# Reading a nanobody interface one edit at a time

The target is a CS domain-containing protein from Rhabditomorpha.

Target sequence: MATTSVKNHVDEQERDSAPGPLGCKYDDSLTELHIQLVVPGIREKSFMKASNTQVFLKSDCTSLSCHIEIIKVNKKVKPPMKTVIDRRFYEVEKFPGEISDVSFRLKKNCCILIIRKKVPQSWANFMSQSGF

Starting nanobody, numbered sequentially along the chain: QVQLQESGGGLVQAGGSLRLSCAASGSTSLIYVMGWYRQAPGKEREFVAAIYSDGETVYRDSVKGRFTISRDNAKNTVYLQMNSLKPEDTAVYYCAAELKENFEGRTYWGQGTQVTVSS

Folding the sequences together gives this model.
Amino acid sequence: MATTSVKNHVDEQERDSAPGPLGCKYDDSLTELHIQLVVPGIREKSFMKASNTQVFLKSDCTSLSCHIEIIKVNKKVKPPMKTVIDRRFYEVEKFPGEISDVSFRLKKNCCILIIRKKVPQSWANFMSQSGF
Amino acid sequence: QVQLQESGGGLVQAGGSLRLSCAASGSTSLIYVMGWYRQAPGKEREFVAAIYSDGETVYRDSVKGRFTISRDNAKNTVYLQMNSLKPEDTAVYYCAAELKENFEGRTYWGQGTQVTVSS
Repeated sequence: MATTSVKNHVDEQERDSAPGPLGCKYDDSLTELHIQLVVPGIREKSFMKASNTQVFLKSDCTSLSCHIEIIKVNKKVKPPMKTVIDRRFYEVEKFPGEISDVSFRLKKNCCILIIRKKVPQSWANFMSQSGF
Repeated sequence: QVQLQESGGGLVQAGGSLRLSCAASGSTSLIYVMGWYRQAPGKEREFVAAIYSDGETVYRDSVKGRFTISRDNAKNTVYLQMNSLKPEDTAVYYCAAELKENFEGRTYWGQGTQVTVSS
């Protein structure tokens, strides 16, 4: 069996042309920024169902790159076959301050990015002027 | 709901020390972070120091080495030990808290305590 299979990597040109989420909502606090990305088809994970969504999240000290894939799984074959049926990209080139951690949660039709600030201060002034 | 009460402010000469206290009441088990912010006349409120529920601390650069934030979980109280005080530290000091899973960006604030550092 080949051990070098390429994951669903998207080259930079394809990434730059790929669609973003349908919408974004920001909720800012002193300690965290939450970014709700609207992506139809995302299912919330539960004990009864595996998630149909993979999220690839990268960050450095002031930036973020998020790649979301919606997966259809055919369990009638072994091993189960997975097909990516939708891909969405979202980026923040520069936050107003440094970040110390990023994570996400999935809910129906959305991915919530959770951005922990290194310095707990409001970013509301920057967001109202610039957006992300 | 969380209520915050600051105490410990006052007048002190430069080089002196003060210890501020912030007692929390209400839903204190849900607190994720508590911290101190200050506002001098004519200036915007600025971050001073914070302590997270896991014990991690963060300081404004200008106070590192002079100020220490600490917590007494049994009393739901956070302290700010302020040493080597400078006239530039003169401000109203506010305690702030945020809860775990703060989806709406809610911050709880105390009423403030005055710190005045004379030259």

All structures and outcomes here come from computation, not from experiment.

## Round 1: Y52N/E101Y

Benchmarked against the starting design, the Y52N/E101Y variant ranks far lower for predicted binding. Before the edits, the binder's Y52 in CDR2 rests against target R116, and its E101 in CDR3 forms a salt bridge with target R105. Afterwards the binder cannot be placed reliably. An aromatic ring and a charge are replaced together, so neither edit can be singled out, and both are dropped.

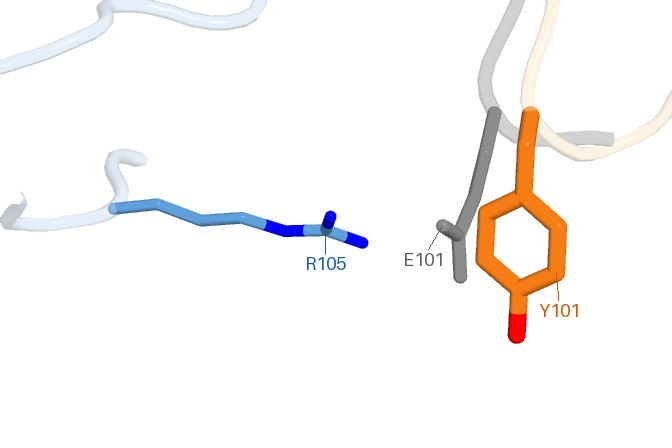
E101Y near target R105, with the variant laid onto the earlier pose, the old side chain gray, the new one orange and the target blue. Throughout, dashed lines are the polar contacts of just the one model drawn; the text goes by what most predictions agree on, which may be fewer bonds.

## Round 2: E101R

Once E101R is introduced, the binder is predicted to hold the target more tightly. The salt bridge to target R105 disappears, and the arginine finds no lasting partner. Elsewhere, binder F103 gains a backbone hydrogen bond to target H34, binder E104 comes close to the like-charged target D27, and binder E98 loses its packing against target S29. These mixed changes do not clearly explain the gain. E101R is carried forward.

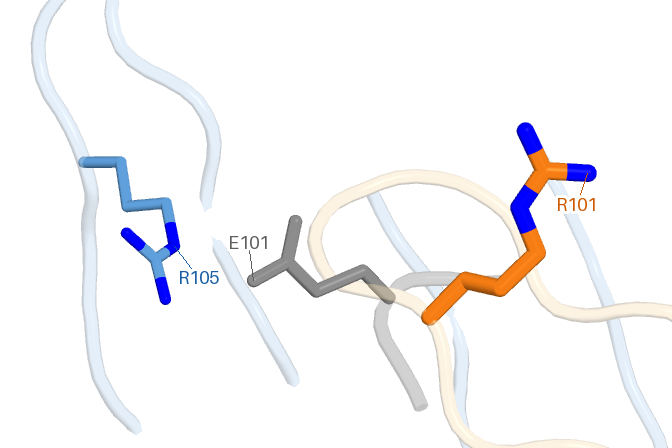
E101R, shown with target R105.

## Round 3: Y52W/E98R

With Y52W/E98R, predicted binding deteriorates sharply relative to the best design so far. Beforehand, binder Y52 lies against target T31, while E98 in CDR3 hydrogen-bonds to target S29 and T31 and to the backbone of L30 and T31. The variant has no trustworthy bound arrangement. Arginine cannot accept hydrogen bonds as glutamate does, which is a plausible cause, although the bulkier tryptophan may contribute. Neither edit is kept.

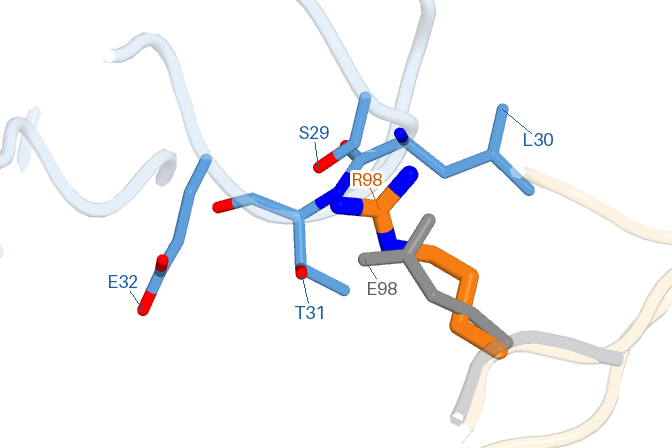
E98R laid onto the earlier pose, beside target S29, L30, T31 and E32.

## Round 4: Y32D/F103H

Compared with the best design so far, Y32D/F103H ranks about equally for predicted binding. In CDR1, Y32 packs against target T31 and hydrogen-bonds to target R116, whereas aspartate forms a salt bridge with that arginine. Binder F103 has its backbone bond to target H34 and packs against H34 and I112; histidine only grazes target H34 and R105. The new charge pair may offset the lost packing. The edits are set aside.

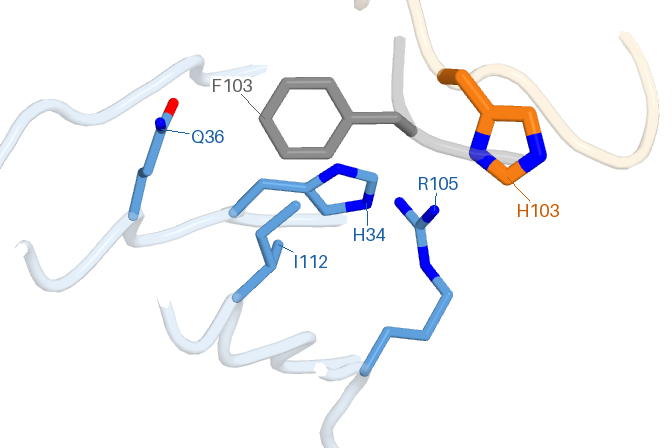
F103H among target H34, Q36, R105 and I112.

## Round 5: V33L/F103Y

With V33L/F103Y in place, the binder is expected to bind more tightly. V33 in CDR1 touches only target T31, while the longer leucine also reaches target P120. Binder Y103 keeps none of the phenylalanine's steady contacts, but binder R101 gains a salt bridge to target D27 and a hydrogen bond to target H34. Binder E98 packs against target S29 again, and binder E104 no longer sits close to D27.

Better hydrophobic filling and a rearranged CDR3 could each help, and the pair does not separate them. Both edits are carried forward.

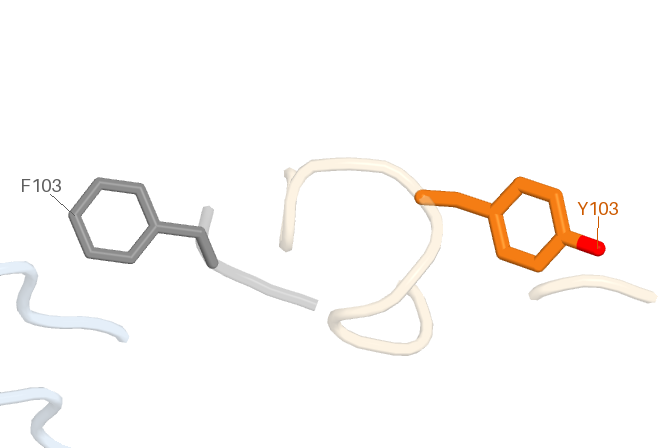
F103Y, with the old binder laid onto the new pose and no target residue near enough to draw.

## Round 6: E98Y

For E98Y, modelled binding falls far below that of the best design so far. Tyrosine still packs along target S29, L30 and T31 and hydrogen-bonds to S29, but the bonds to T31 and the target backbone vanish. Binder L33 also loses target T31, and binder R101 loses its bonds to target D27 and H34. Covering this loop is apparently no substitute for a carboxylate that meets its hydrogen-bond donors. E98 stays.

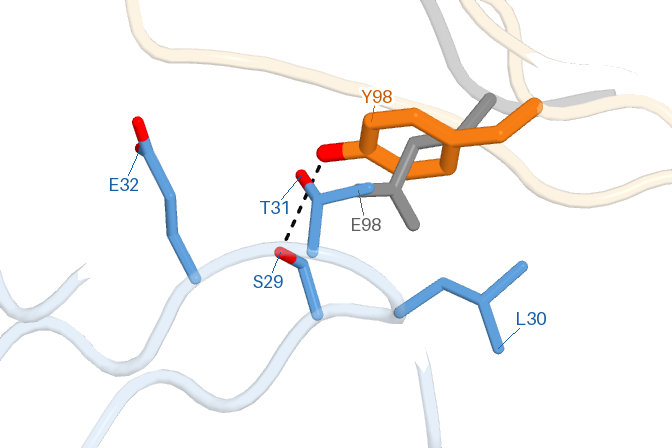
E98Y beside target S29, L30, T31 and E32.

## Round 7: Y103D/E104K

Set against the best design so far, Y103D/E104K ranks about the same for computed binding. Neither CDR3 position holds a steady contact with the target before or after. That probably explains why removing a ring and reversing a charge matter so little in this design. The edits are not kept.

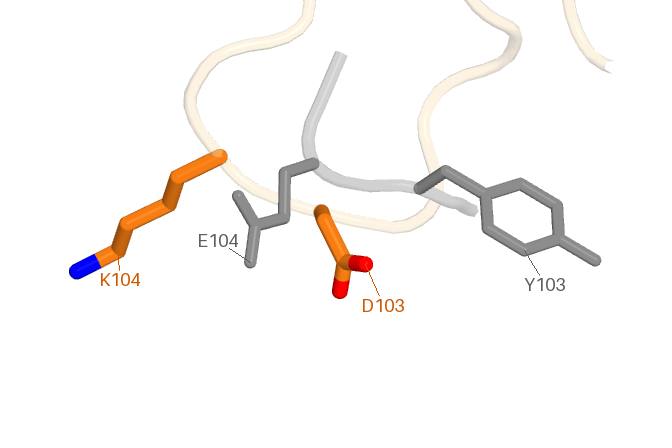
Y103D/E104K, with no target residue close enough to draw.

## Round 8: A50M

Once A50M is made, the binder is predicted to bind far more loosely. A50 in CDR2 just brushes target P120, and with methionine there is no dependable model of the complex. A light contact need not mean spare room: the longer side chain probably crowds the place where the proline sits. Alanine is retained.

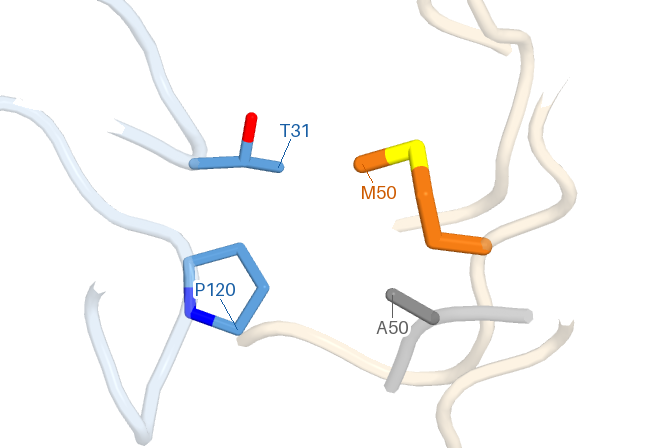
A50M near target T31 and P120.

## Round 9: E104R/R106S

With E104R/R106S, predicted binding remains essentially that of the best design so far. The binder's new R104 makes only glancing contact with target D27, and position 106 in CDR3 has no regular partner as arginine or serine. Opposite charges come near each other without forming a salt bridge, which seems to add little. Neither edit is carried forward.

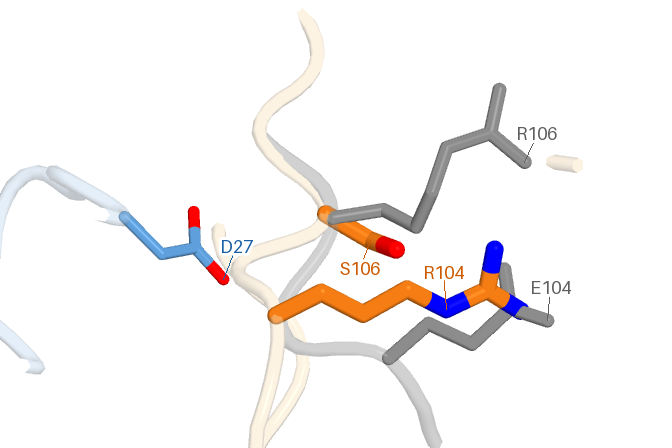
E104R/R106S with target D27, the old binder laid onto the new pose.

## Round 10: G105L

Benchmarked against the best design so far, G105L ranks higher for predicted binding. This CDR3 glycine hardly reaches target S29, whereas leucine packs against target S29 and E32, plausibly filling unused space beside the loop.

Other contacts shift too. Framework E44 gains a hydrogen bond to N125 in a target helix, binder Y52 settles against target T31, and binder K100 forms a salt bridge with target E32. Binder R101 lets go of target D27 and H34. G105L is carried forward.

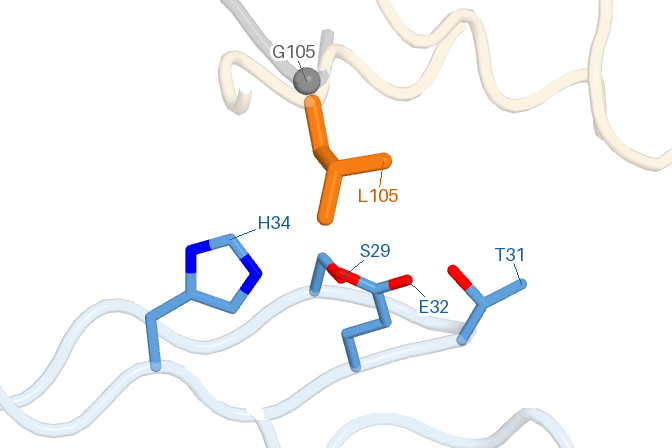
G105L with target S29, T31, E32 and H34.

## Round 11: T57L

After T57L, the binder is expected to bind much as before. Its CDR2 neighbours E56 and V58 meet target R116 and P120 respectively, but position 57 makes no consistent contact as either residue. The added hydrophobic surface presumably has nothing on the target to cover. T57 stays.

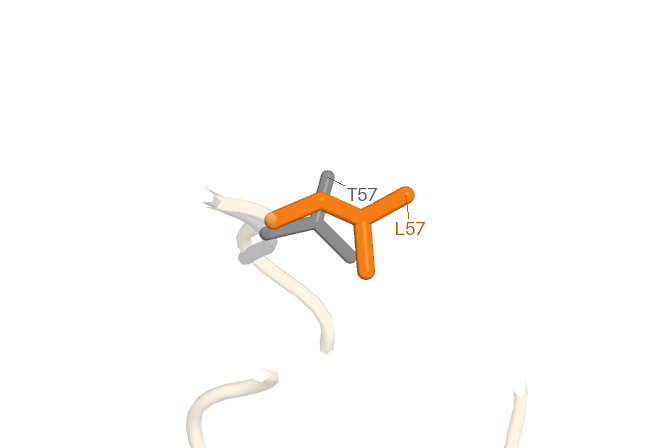
T57L, with no target residue within drawing range.

## Round 12: E98N

For E98N, computed binding deteriorates greatly relative to the best design so far. The binder's glutamate holds the target's S29 to T31 loop through side-chain and backbone hydrogen bonds, and with asparagine the binder has no reliable placement. Asparagine is polar but shorter and neutral, suggesting that the site needs glutamate's reach, its charge or both. The edit is dropped.

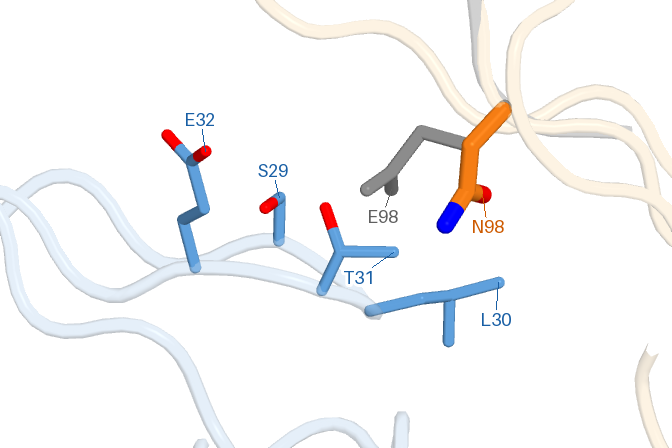
E98N laid onto the earlier pose, with target S29, L30, T31 and E32.

## Round 13: Y32P/Y103N

Compared with the best design so far, Y32P/Y103N ranks lower for predicted binding. Binder Y32 lies against target T31, and Y103 by now rests on the target's strand residues R105 and I114. Neither replacement keeps a steady contact. Binder Y52 also loses target T31 and binder K100 loses its bridge to target E32, though binder V58 picks up target V119.

Lost aromatic packing is a likely cost, and proline may also constrain CDR1, but the shares are unknown. Both tyrosines stay.

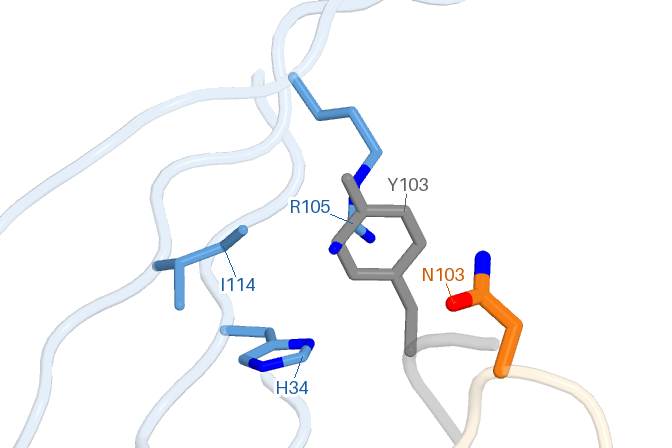
Y103N near target H34, R105 and I114.

## Round 14: Y52R/L105S

Once Y52R/L105S is introduced, the binder is modelled as binding more loosely. At binder position 52, packing against target T31 and R116 gives way to a hydrogen bond with the backbone of target K117. At binder position 105, serine merely skims target S29, where leucine covers S29 and E32. Both edits remove packing, so either could account for the decline. Neither is kept.

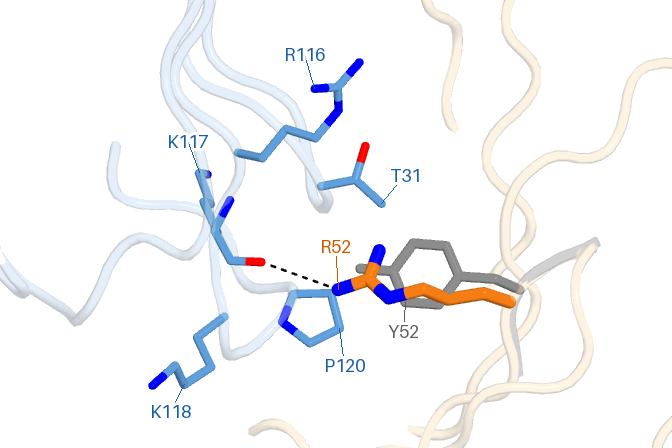
Y52R among target T31, R116, K117, K118 and P120.

## Round 15: N102G

With N102G, predicted binding stays about level with the best design so far. Neither asparagine nor glycine at this CDR3 position engages the target consistently, and any extra backbone freedom has no evident effect. N102 is retained.

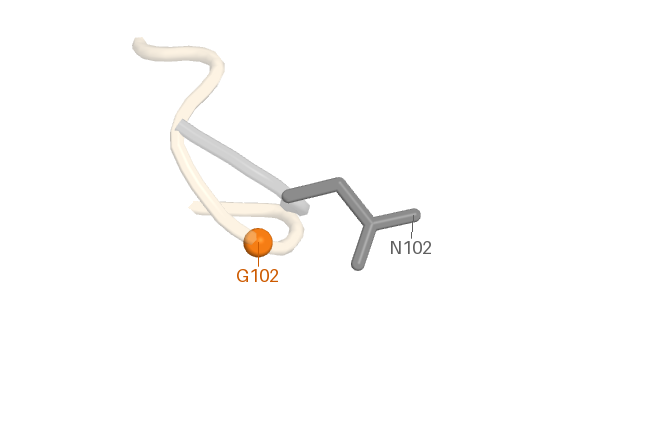
N102G, with no target residue near enough to show.

## Round 16: R106S

Set against the best design so far, R106S ranks about equally for modelled binding. Neither side chain has a lasting target partner. Made alone, the edit agrees with round 9 in suggesting that the interface does not depend on this CDR3 charge. It is not carried forward.

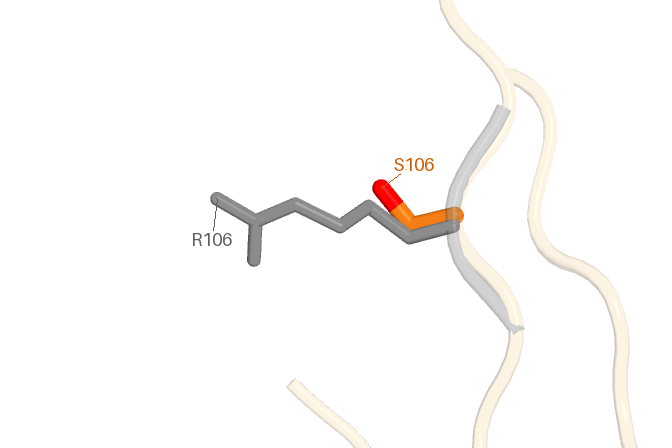
R106S, with no target residue close enough to appear.

## Round 17: R101E

With R101E restoring the starting residue, the binder is predicted to bind about as before. Neither residue makes a steady target contact here, so the original salt bridge to target R105 does not return. The advantage of arginine in round 2 therefore seems to depend on the surrounding sequence, which has since changed. R101 stays.

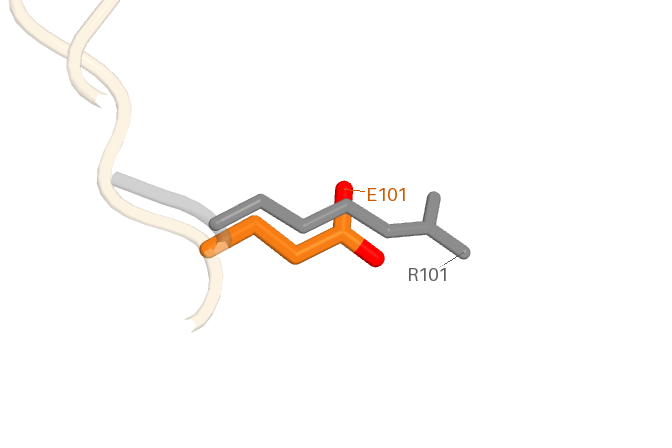
R101E, with no target residue in range to draw.

## The best design and what the target favors

The best design overall comes from round 10 and carries V33L/E101R/F103Y/G105L. It ranks far above the start for predicted binding, and its interface is modelled with confidence.

Final sequence: QVQLQESGGGLVQAGGSLRLSCAASGSTSLIYLMGWYRQAPGKEREFVAAIYSDGETVYRDSVKGRFTISRDNAKNTVYLQMNSLKPEDTAVYYCAAELKRNYELRTYWGQGTQVTVSS

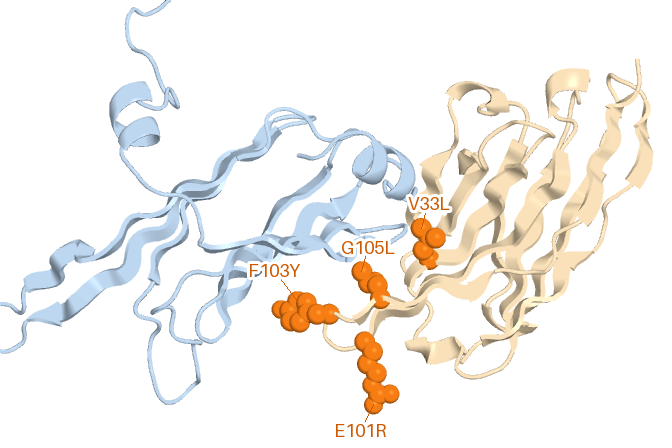
The final complex, with the target pale blue, the binder pale orange and the side chains changed by V33L/E101R/F103Y/G105L as orange spheres.

The predictions favor a binder that grips the target's loops at S29 to T31 and at V119 and P120. The first calls for glutamate at binder position 98, hydrogen-bonding to both side chains and backbone. Around it, binder Y37, T107 and W109 pack against target L30, while binder Y32, L33 and Y52 cover target T31. Leucine at binder position 105 extends this packing to target S29 and E32, a predicted benefit seen with that edit alone.

The second loop is met by hydrophobic and aromatic side chains. Binder L33, Y37, F47 and V58 surround target P120, with Y37 also bonding to its backbone and the small A50 apparently leaving it room. Beyond these loops, binder E56 and K100 pair with target R116 and E32 respectively, binder E44 bonds to target N125, and binder Y103 lies on target R105 and I114.

The predictions argue most strongly against replacing the binder's E98 or putting a long side chain at position 50. They also favor keeping Y52, though it is only ever changed alongside another residue, and not giving up Y32 and Y103 together. They offer little reward for the substitutions tried at binder positions 57, 102, 104 and 106, or at 101 in the final design, where the side chains have no steady hold on the target.